Reshaping a minibinder against hemerythrin

The target is hemerythrin from Colwelliaceae: MSLIEWDHAKLSVGIESIDREHQVIVEFINDIAKNINKNAPADYLEMLFDRLISYTQYHFASEEAYFKHLSMQDVLLHRLQHKHFIEQLYAYKMDVHHNVTTVLLDNLLDWFVSHIQSEDRKLIQAINK

The starting design is a minibinder of 63 residues: NIPFLKELIKELKQVIRLAKRLIREGKDVERNRQNLKDARSFLRFTKREYRRAKREEERRERQ

Predicted structure:
């Protein structure tokens, strides 16, 4: 079972490359959830988290470069949300042997979706105006 | 985790102060009202994470 399927109408921010990167992140999170449900070994789950973290760092750098011409006051909250998300991924990876569940991943995915729908869209609209 | 959350709380308070100042100065008021609202929400969430992490640390230290 996937925690969420990509819904372009609800999740698109209007930039094809960014939308594709968001979809990849959603697919990574869903894949980790599936492997938790299959009782995959902890070292395999750690590898999946490492791949998610690496891709997410790439994606956040791509977004921050896209917004580089906006003023600092407009992008500070966006960068802090990115830092928080990366830290949560590391925390989940470190705890994969004991406490990571699909419920926690669902909460992480809900946060990521909310970030797309609020902050990413807000900043992209600011560029287009 | 706990040191990261403490630093994040400090940074969010700085974002809030900036948004309030810019609103007072009449600079990009609607955008900064939204920034203020969003930063306050994130601060509340982060404070809950911090308190939860502190309670868990204290529980382990007592065992």
């Amino acid at each position: 079972m996937s925690l969420i399927e990509w819904d372009h109408a609800k999740l698109s921010v209007g930039i094809e490359s960014i939308d594709r990167e968001h979809q990849v992140i959603v697919e990574f999170i869903n894949d980790i959830a599936k492997n938790i449900n299959k009782n995959a070994p902890a070292d395999y789950l750690e590898m999946l988290f490492d791949r998610l973290i690496s891709y997410t760092q790439y994606h956040f750098a791509s977004e921050e470069a896209y917004f580089k011409h906006l003023s600092m006051q407009d992008v500070l909250l966006h960068r802090l949300q990115h830092k928080h998300f990366i830290e949560q991924l590391y925390a989940y990876k470190m705890d994969v042997h004991h406490n990571v569940t699909t419920v926690l991943l669902d909460n992480l995915l809900d946060w990521f979706v909310s970030h797309i729908q609020s902050e990413d869209r807000k900043l992209i609209q600011a560029i287009n105006k | 985790n706990i040191p990261f959350l403490k630093e994040l709380i400090k940074e969010l308070k700085q974002v809030i102060r900036l948004a309030k100042r810019l609103i007072r100065e009449g600079k990009d008021v609607e955008r900064n009202r939204q920034n203020l609202k969003d930063a306050r929400s994130f601060l509340r969430f982060t404070k809950r994470e911090y308190r939860r992490a502190k309670r868990e640390e204290e529980r382990r230290e007592r065992q």

The site is a helical stretch of the target where Leu76, Leu77 and Leu80 form an oily patch. The target's Gln73 and Asp74 lie toward one end, its Lys83, His84 and Glu87 toward the other, and its Glu119 and Lys122 alongside. The binder meets this surface with two helices.

The structures and the effects on binding described here all come from a prediction model, so they are plausible estimates and not measurements. Each round makes one or more replacements in the template, meaning the best design so far.

What happens with p.Leu18Ala in the binder's first helix and p.Asn32Gln in its second? Predicted affinity is higher, and the pair enters the template. Leu18 rested against the target's Gln73, which alanine hardly reaches. Asn32 only grazed Gln73, while the longer glutamine hydrogen bonds to it and to target Asp74. The binder's Gln34 also settles against target Lys122. Better polar reach may explain the gain, but neither replacement is tested alone.

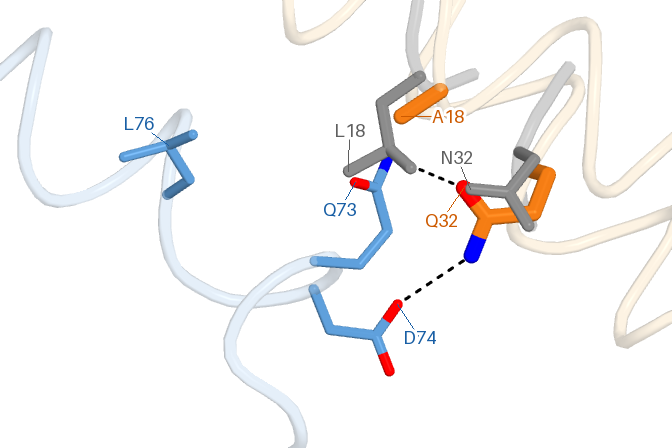
The replacements p.Asn32Gln and p.Leu18Ala, with old side chains in gray, new ones in orange, and target Gln73, Asp74 and Leu76 in blue. In every panel, a dashed line is a polar contact in that particular model; a bond that most other predictions lack is treated as absent in the text.

How does p.Gln34Glu, in the second helix, fare? It is inferior by the score, so the template stands. Glutamine lay against target Lys122, and although glutamate could pair with that positive charge, it scarcely meets it. A new contact between binder Phe42 and target Leu77 apparently does not compensate.

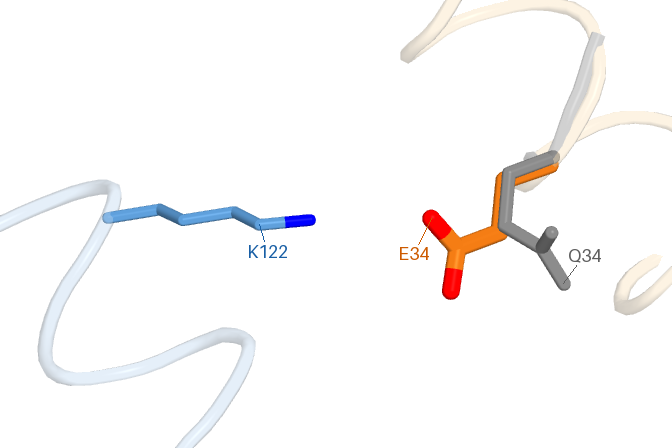
The replacement p.Gln34Glu beside target Lys122, with the old binder laid onto the new pose.

What do p.Phe4Leu and p.Leu8Ile do together in the first helix? They give a far poorer predicted binder and are dropped. Phe4 covered the target's Lys83, His84 and Glu87, and Leu8 sat against its Leu80 and His84. The model cannot place the variant reliably. Both positions remain hydrophobic, suggesting that size or shape matters at one or both.

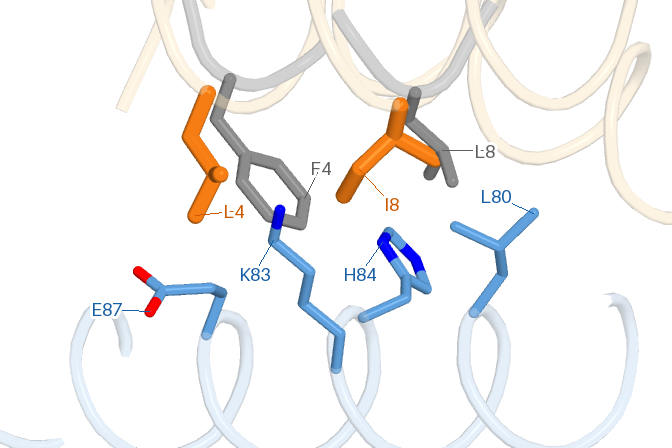
The replacements p.Phe4Leu and p.Leu8Ile near target Leu80, Lys83, His84 and Glu87.

And what about p.Phe4Tyr alone? Predicted affinity is far lower, and Phe4 stays. Tyrosine adds only a hydroxyl to the ring that lay across target Lys83, His84 and Glu87, yet no dependable pose emerges. The hydroxyl may lack room or be costly to bury.

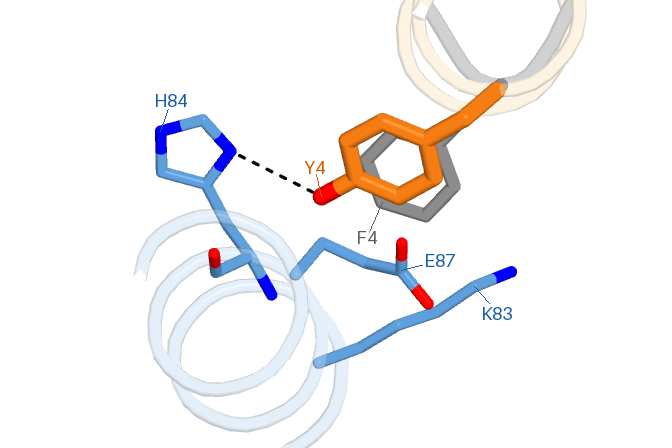
The replacement p.Phe4Tyr with target Lys83, His84 and Glu87.

What follows from p.Asp38Thr in the second helix? The modelled interaction gets stronger, and this becomes the template. Aspartate formed a salt bridge with target Lys122 but sat near the like charge of target Glu119. Neutral threonine hydrogen bonds to Glu119 and nestles against it and target Leu77. The binder's Val15 and Asn35 also gain contact with Leu77, while its Ala39 loses that contact and its Gln32 loses the bond to target Asp74. Relieving the repulsion and covering the leucine plausibly outweigh the losses.

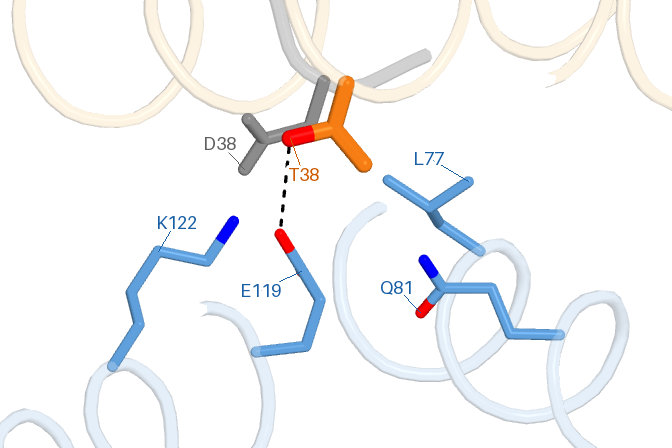
The replacement p.Asp38Thr among target Leu77, Gln81, Glu119 and Lys122.

How does the design respond to p.Arg31Gln, also in the second helix? It is less likely to bind, by the model, so Arg31 remains. Arginine made a salt bridge with target Asp74. Glutamine touches the target's Asp74 and Lys122 but carries no charge, and binder Asp28 now sits near Asp74. That acidic spot seems to prefer a positive partner.

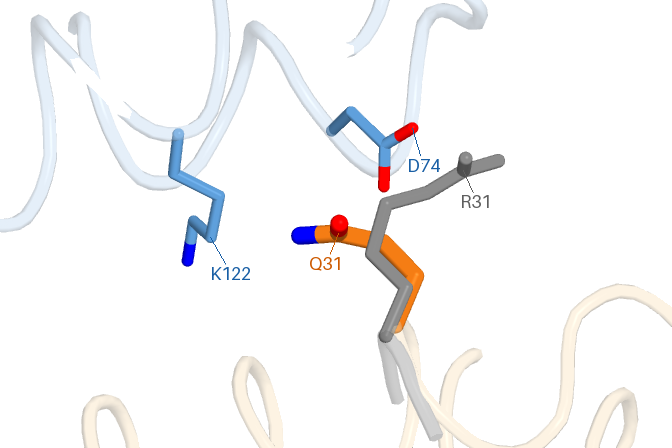
The replacement p.Arg31Gln with target Asp74 and Lys122.

What is the effect of p.Leu8Phe in the first helix? Predicted affinity is far higher, and the variant takes over as the template. Leucine contacted target Leu80 and His84, whereas phenylalanine lies against target Lys83 and Glu87 in a shifted pose. Though charged at their tips, those residues have carbon stems that a flat ring can cover.

With the shift, binder Phe4 leaves target His84 and gains target Ile86 and Tyr90, and binder Asn1 also reaches Tyr90. Binder Glu11 loses contact with target Leu80, and binder Val15 loses a backbone hydrogen bond with target Gln73. The benefit may owe as much to this reseating as to the new ring's own contacts.

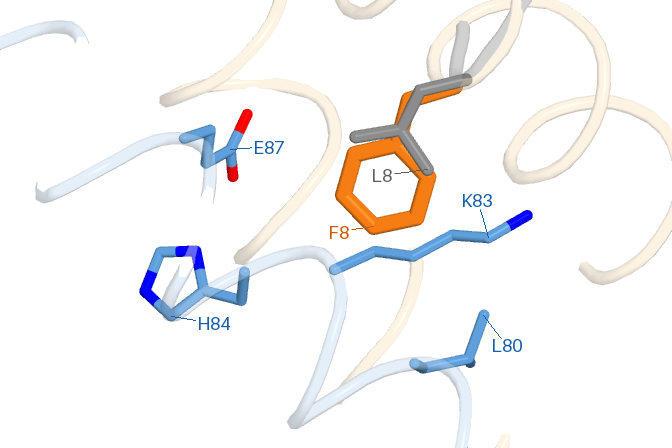
The replacement p.Leu8Phe near target Leu80, Lys83, His84 and Glu87, with the old binder laid onto the new pose.

What does p.Glu11Asn do, a turn further along that helix? The result is far inferior by the score and is set aside. Glu11 leaned on target Lys83 and formed a salt bridge with it. With asparagine, the binder's placement becomes uncertain. This side chain is both shorter and neutral, so either change could be responsible.

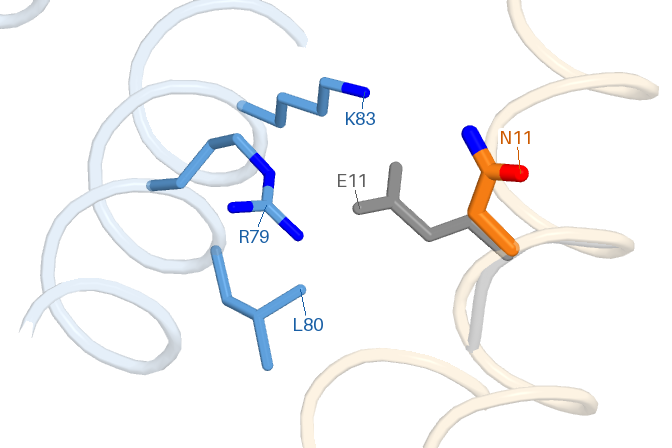
The replacement p.Glu11Asn near target Arg79, Leu80 and Lys83, with the variant laid onto the template's pose.

How about p.Leu12Lys, next door? The modelled interaction gets much weaker, and the template is unchanged. Leu12 made a hydrophobic contact with target Leu80, and the lysine variant finds no convincing pose. Bringing a charge onto that oily patch is probably costly.

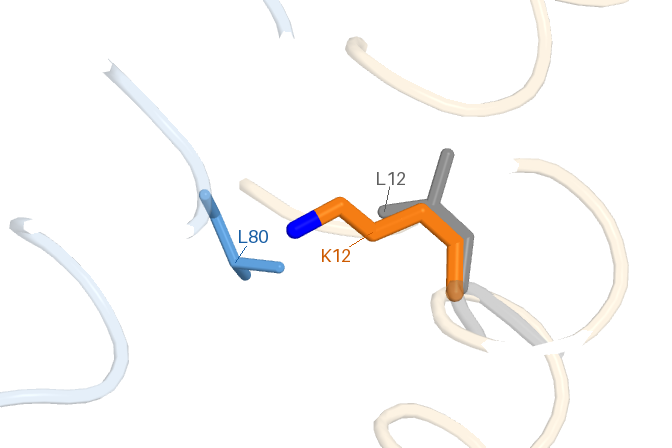
The replacement p.Leu12Lys beside target Leu80, with the variant laid onto the template's pose.

What happens with p.Glu11Asp? Predicted affinity is far lower, so glutamate is kept. Aspartate touches target Leu80 instead of pairing with target Lys83. Binder Phe8 gains target His84, but the binder's Leu12, Asn35 and Thr46 lose interactions with the target's Leu80, Gln73 and Glu87, respectively. Since aspartate keeps the charge and, like asparagine, is a carbon shorter, reach appears to matter here.

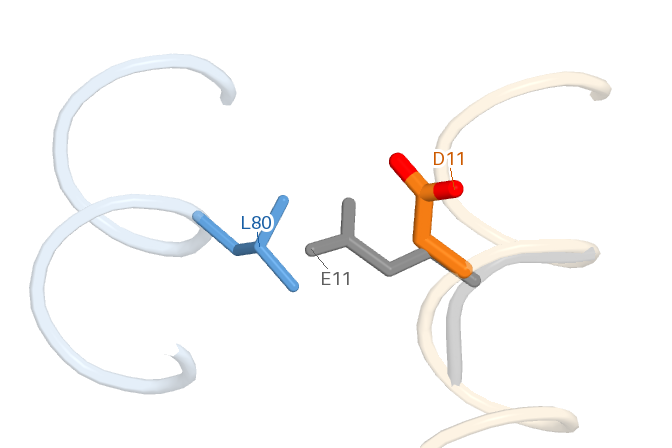
The replacement p.Glu11Asp beside target Leu80, with the old binder laid onto the new pose.

What comes of pairing p.Gln34Trp with p.Thr46His in the second helix? The design is far less likely to bind, by the model, and neither is retained. Gln34 only brushed target Leu77, while Thr46 sat against target Glu87 and hydrogen bonded to it. The variant has no trustworthy pose. Either larger side chain might crowd the interface, but their effects cannot be separated.

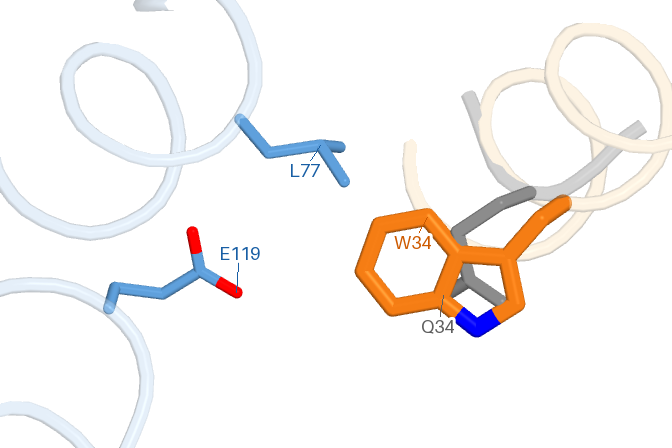
The replacement p.Gln34Trp near target Leu77 and Glu119, with the variant laid onto the template's pose.

How does p.Phe4Leu behave on its own? It makes a far poorer predicted binder, and Phe4 stays. In this template the ring spans the target's Lys83, Ile86, Glu87 and Tyr90. With leucine the model is unsure where the binder sits, perhaps because a smaller, branched side chain cannot cover the same surface.

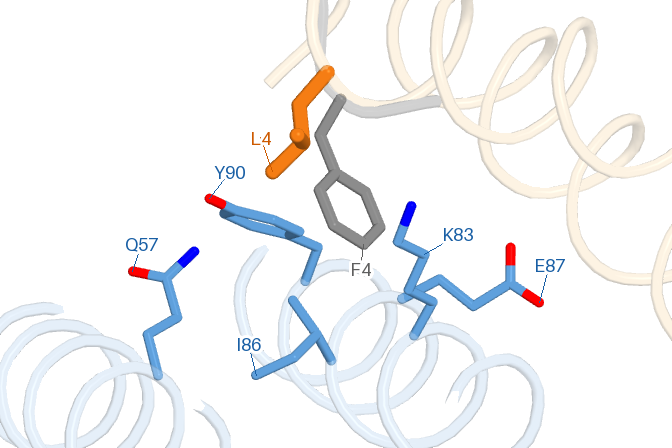
The replacement p.Phe4Leu near target Lys83, Ile86, Glu87 and Tyr90, with the variant laid onto the template's pose.

What about p.Arg52Leu, well along the second helix? The modelled interaction gets far weaker, so arginine remains. Arg52 hydrogen bonded to the backbone of target Ala91, lay against target Met94 and formed a salt bridge with target Asp95. Leucine could offer only the nonpolar contact, which may be why no reliable arrangement appears.

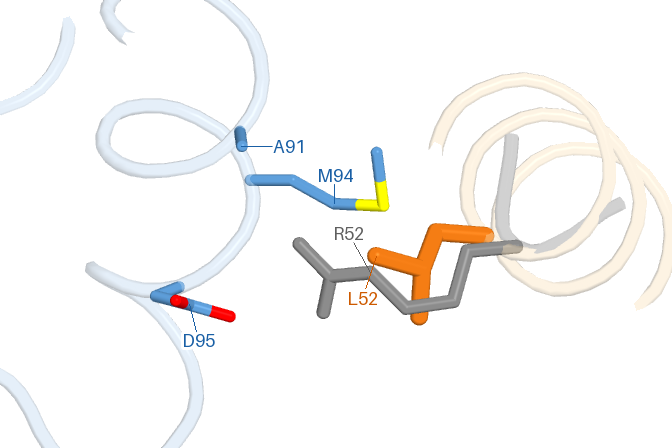
The replacement p.Arg52Leu near target Ala91, Met94 and Asp95, with the variant laid onto the template's pose.

What do p.Phe4Glu and p.Gln34Glu, one in each helix, do together? Predicted affinity is much lower, and both are discarded. Phe4 occupied the patch around target Ile86 and Tyr90, while Gln34 hardly met target Leu77. The variant cannot be placed with confidence. Trading the ring for an acid near target Glu87 is a likely cause, though p.Gln34Glu also set back an earlier template.

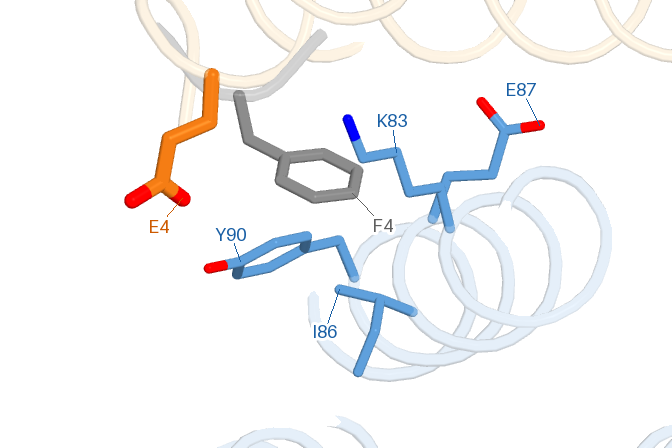
The replacement p.Phe4Glu near target Lys83, Ile86, Glu87 and Tyr90, with the variant laid onto the template's pose.

How does p.Phe4Ala fare alongside p.Phe42Asp in the second helix? The pair is far inferior by the score, and the template holds. The binder gives up Phe4's ring at target Ile86 and Tyr90, and Phe42's ring at target Leu80, Gln81 and His84, leaving no credible pose. Lost hydrophobic cover is a reasonable explanation, with each position's share unknown.

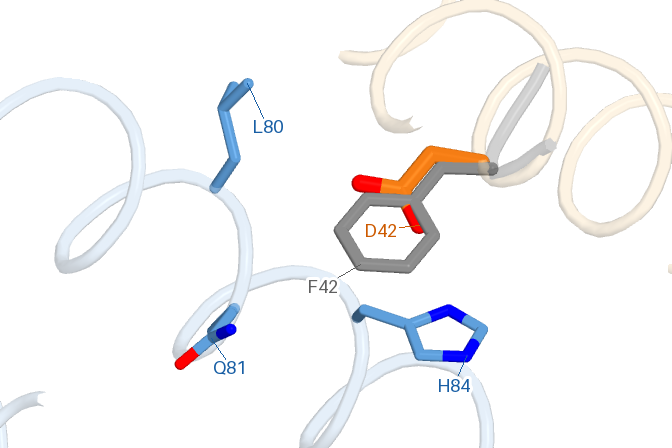
The replacement p.Phe42Asp near target Leu80, Gln81 and His84, with the variant laid onto the template's pose.

What results from p.Leu5Ile in the first helix with p.Arg31His in the second? The design is much less likely to bind, by the model, and is not carried forward. Leu5 skimmed target Glu87, and isoleucine, in a different pose, skims target His84. Arg31 touched target Gln73 and formed a salt bridge with target Asp74. Histidine, usually neutral, hydrogen bonds to Asp74 and touches it and target Lys122. The missing salt bridge echoes p.Arg31Gln, although p.Leu5Ile may contribute.

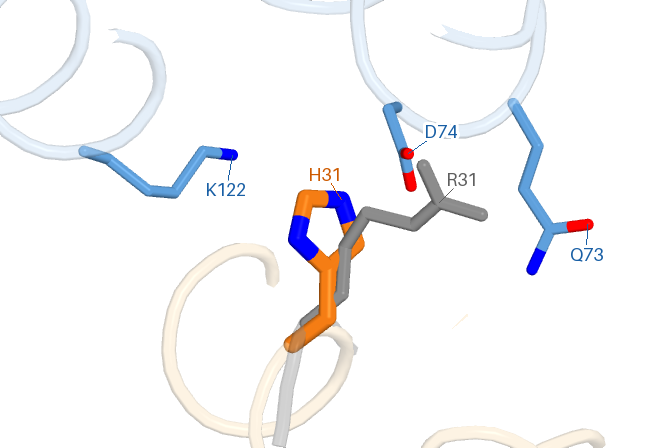
The replacement p.Arg31His near target Gln73, Asp74 and Lys122, with the old binder laid onto the new pose.

What is the effect of p.Phe45Ile in the second helix? It gives a far poorer predicted binder, so Phe45 is kept. The ring lay across the target's His84, Glu87 and Gln88, and the isoleucine variant has no well-defined placement. Isoleucine presumably lacks the reach and flat face that this spot favors.

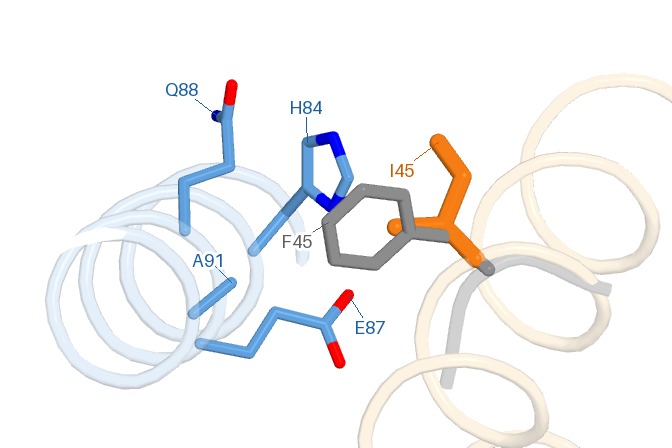
The replacement p.Phe45Ile near target His84, Glu87, Gln88 and Ala91, with the variant laid onto the template's pose.

What does p.Phe8Gln do in the first helix? Predicted affinity is far lower, and Phe8 remains. Where the ring covered target Lys83 and Glu87, glutamine turns to target Leu80 and hydrogen bonds to its backbone. The pose shifts, bringing binder Glu11 to Leu80 and binder Asn35 to target Leu77 and Lys122. However, the binder's Asn1 and Phe4 lose target Tyr90, and Phe4 also loses target Ile86. These contacts arrived with Phe8, supporting the idea that its ring helps seat this end of the binder.

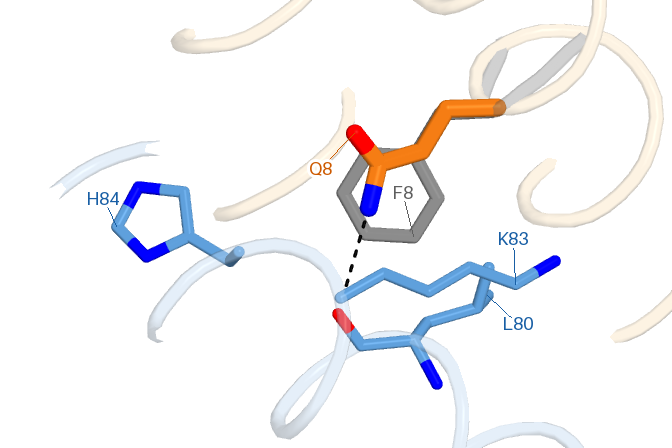
The replacement p.Phe8Gln near target Leu80, Lys83 and His84, with the old binder laid onto the new pose.

The best design overall carries p.Leu8Phe, p.Leu18Ala, p.Asn32Gln and p.Asp38Thr. It is a far better predicted binder than the start, and its interface is modelled with confidence.

Its sequence is: NIPFLKEFIKELKQVIRAAKRLIREGKDVERQRQNLKTARSFLRFTKREYRRAKREEERRERQ

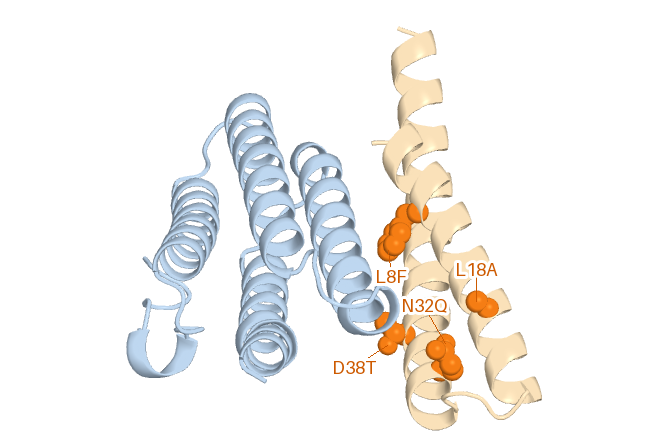
The whole final complex, with the target in pale blue, the binder in pale orange and the side chains that differ from the start as orange spheres.

For this target, the predictions favor aromatic rings laid along the helical surface from its Leu80 to its Tyr90. Phenylalanine is preferred over every alternative tried at binder positions 4, 8 and 45. Binder Phe42 looks similarly useful, though it is never changed alone. Over the target's leucines, the model favors hydrophobic Leu12 and small, neutral Thr38 on the binder.

Around that core, the predictions favor long side chains of complementary charge: binder Glu11 for target Lys83, binder Arg31 for target Asp74, and binder Arg52 for target Asp95. Hydrogen bonds from binder Gln32 and Asn35 to target Gln73, and from binder Thr46 to target Glu87, add to the modelled interface, though their individual worth is untested. By the model, the things to avoid are shrinking the rings or making them polar, putting a charge against target Leu80, placing an acid beside target Glu119, and shortening or neutralizing the binder's side chains at positions 11, 31 and 52.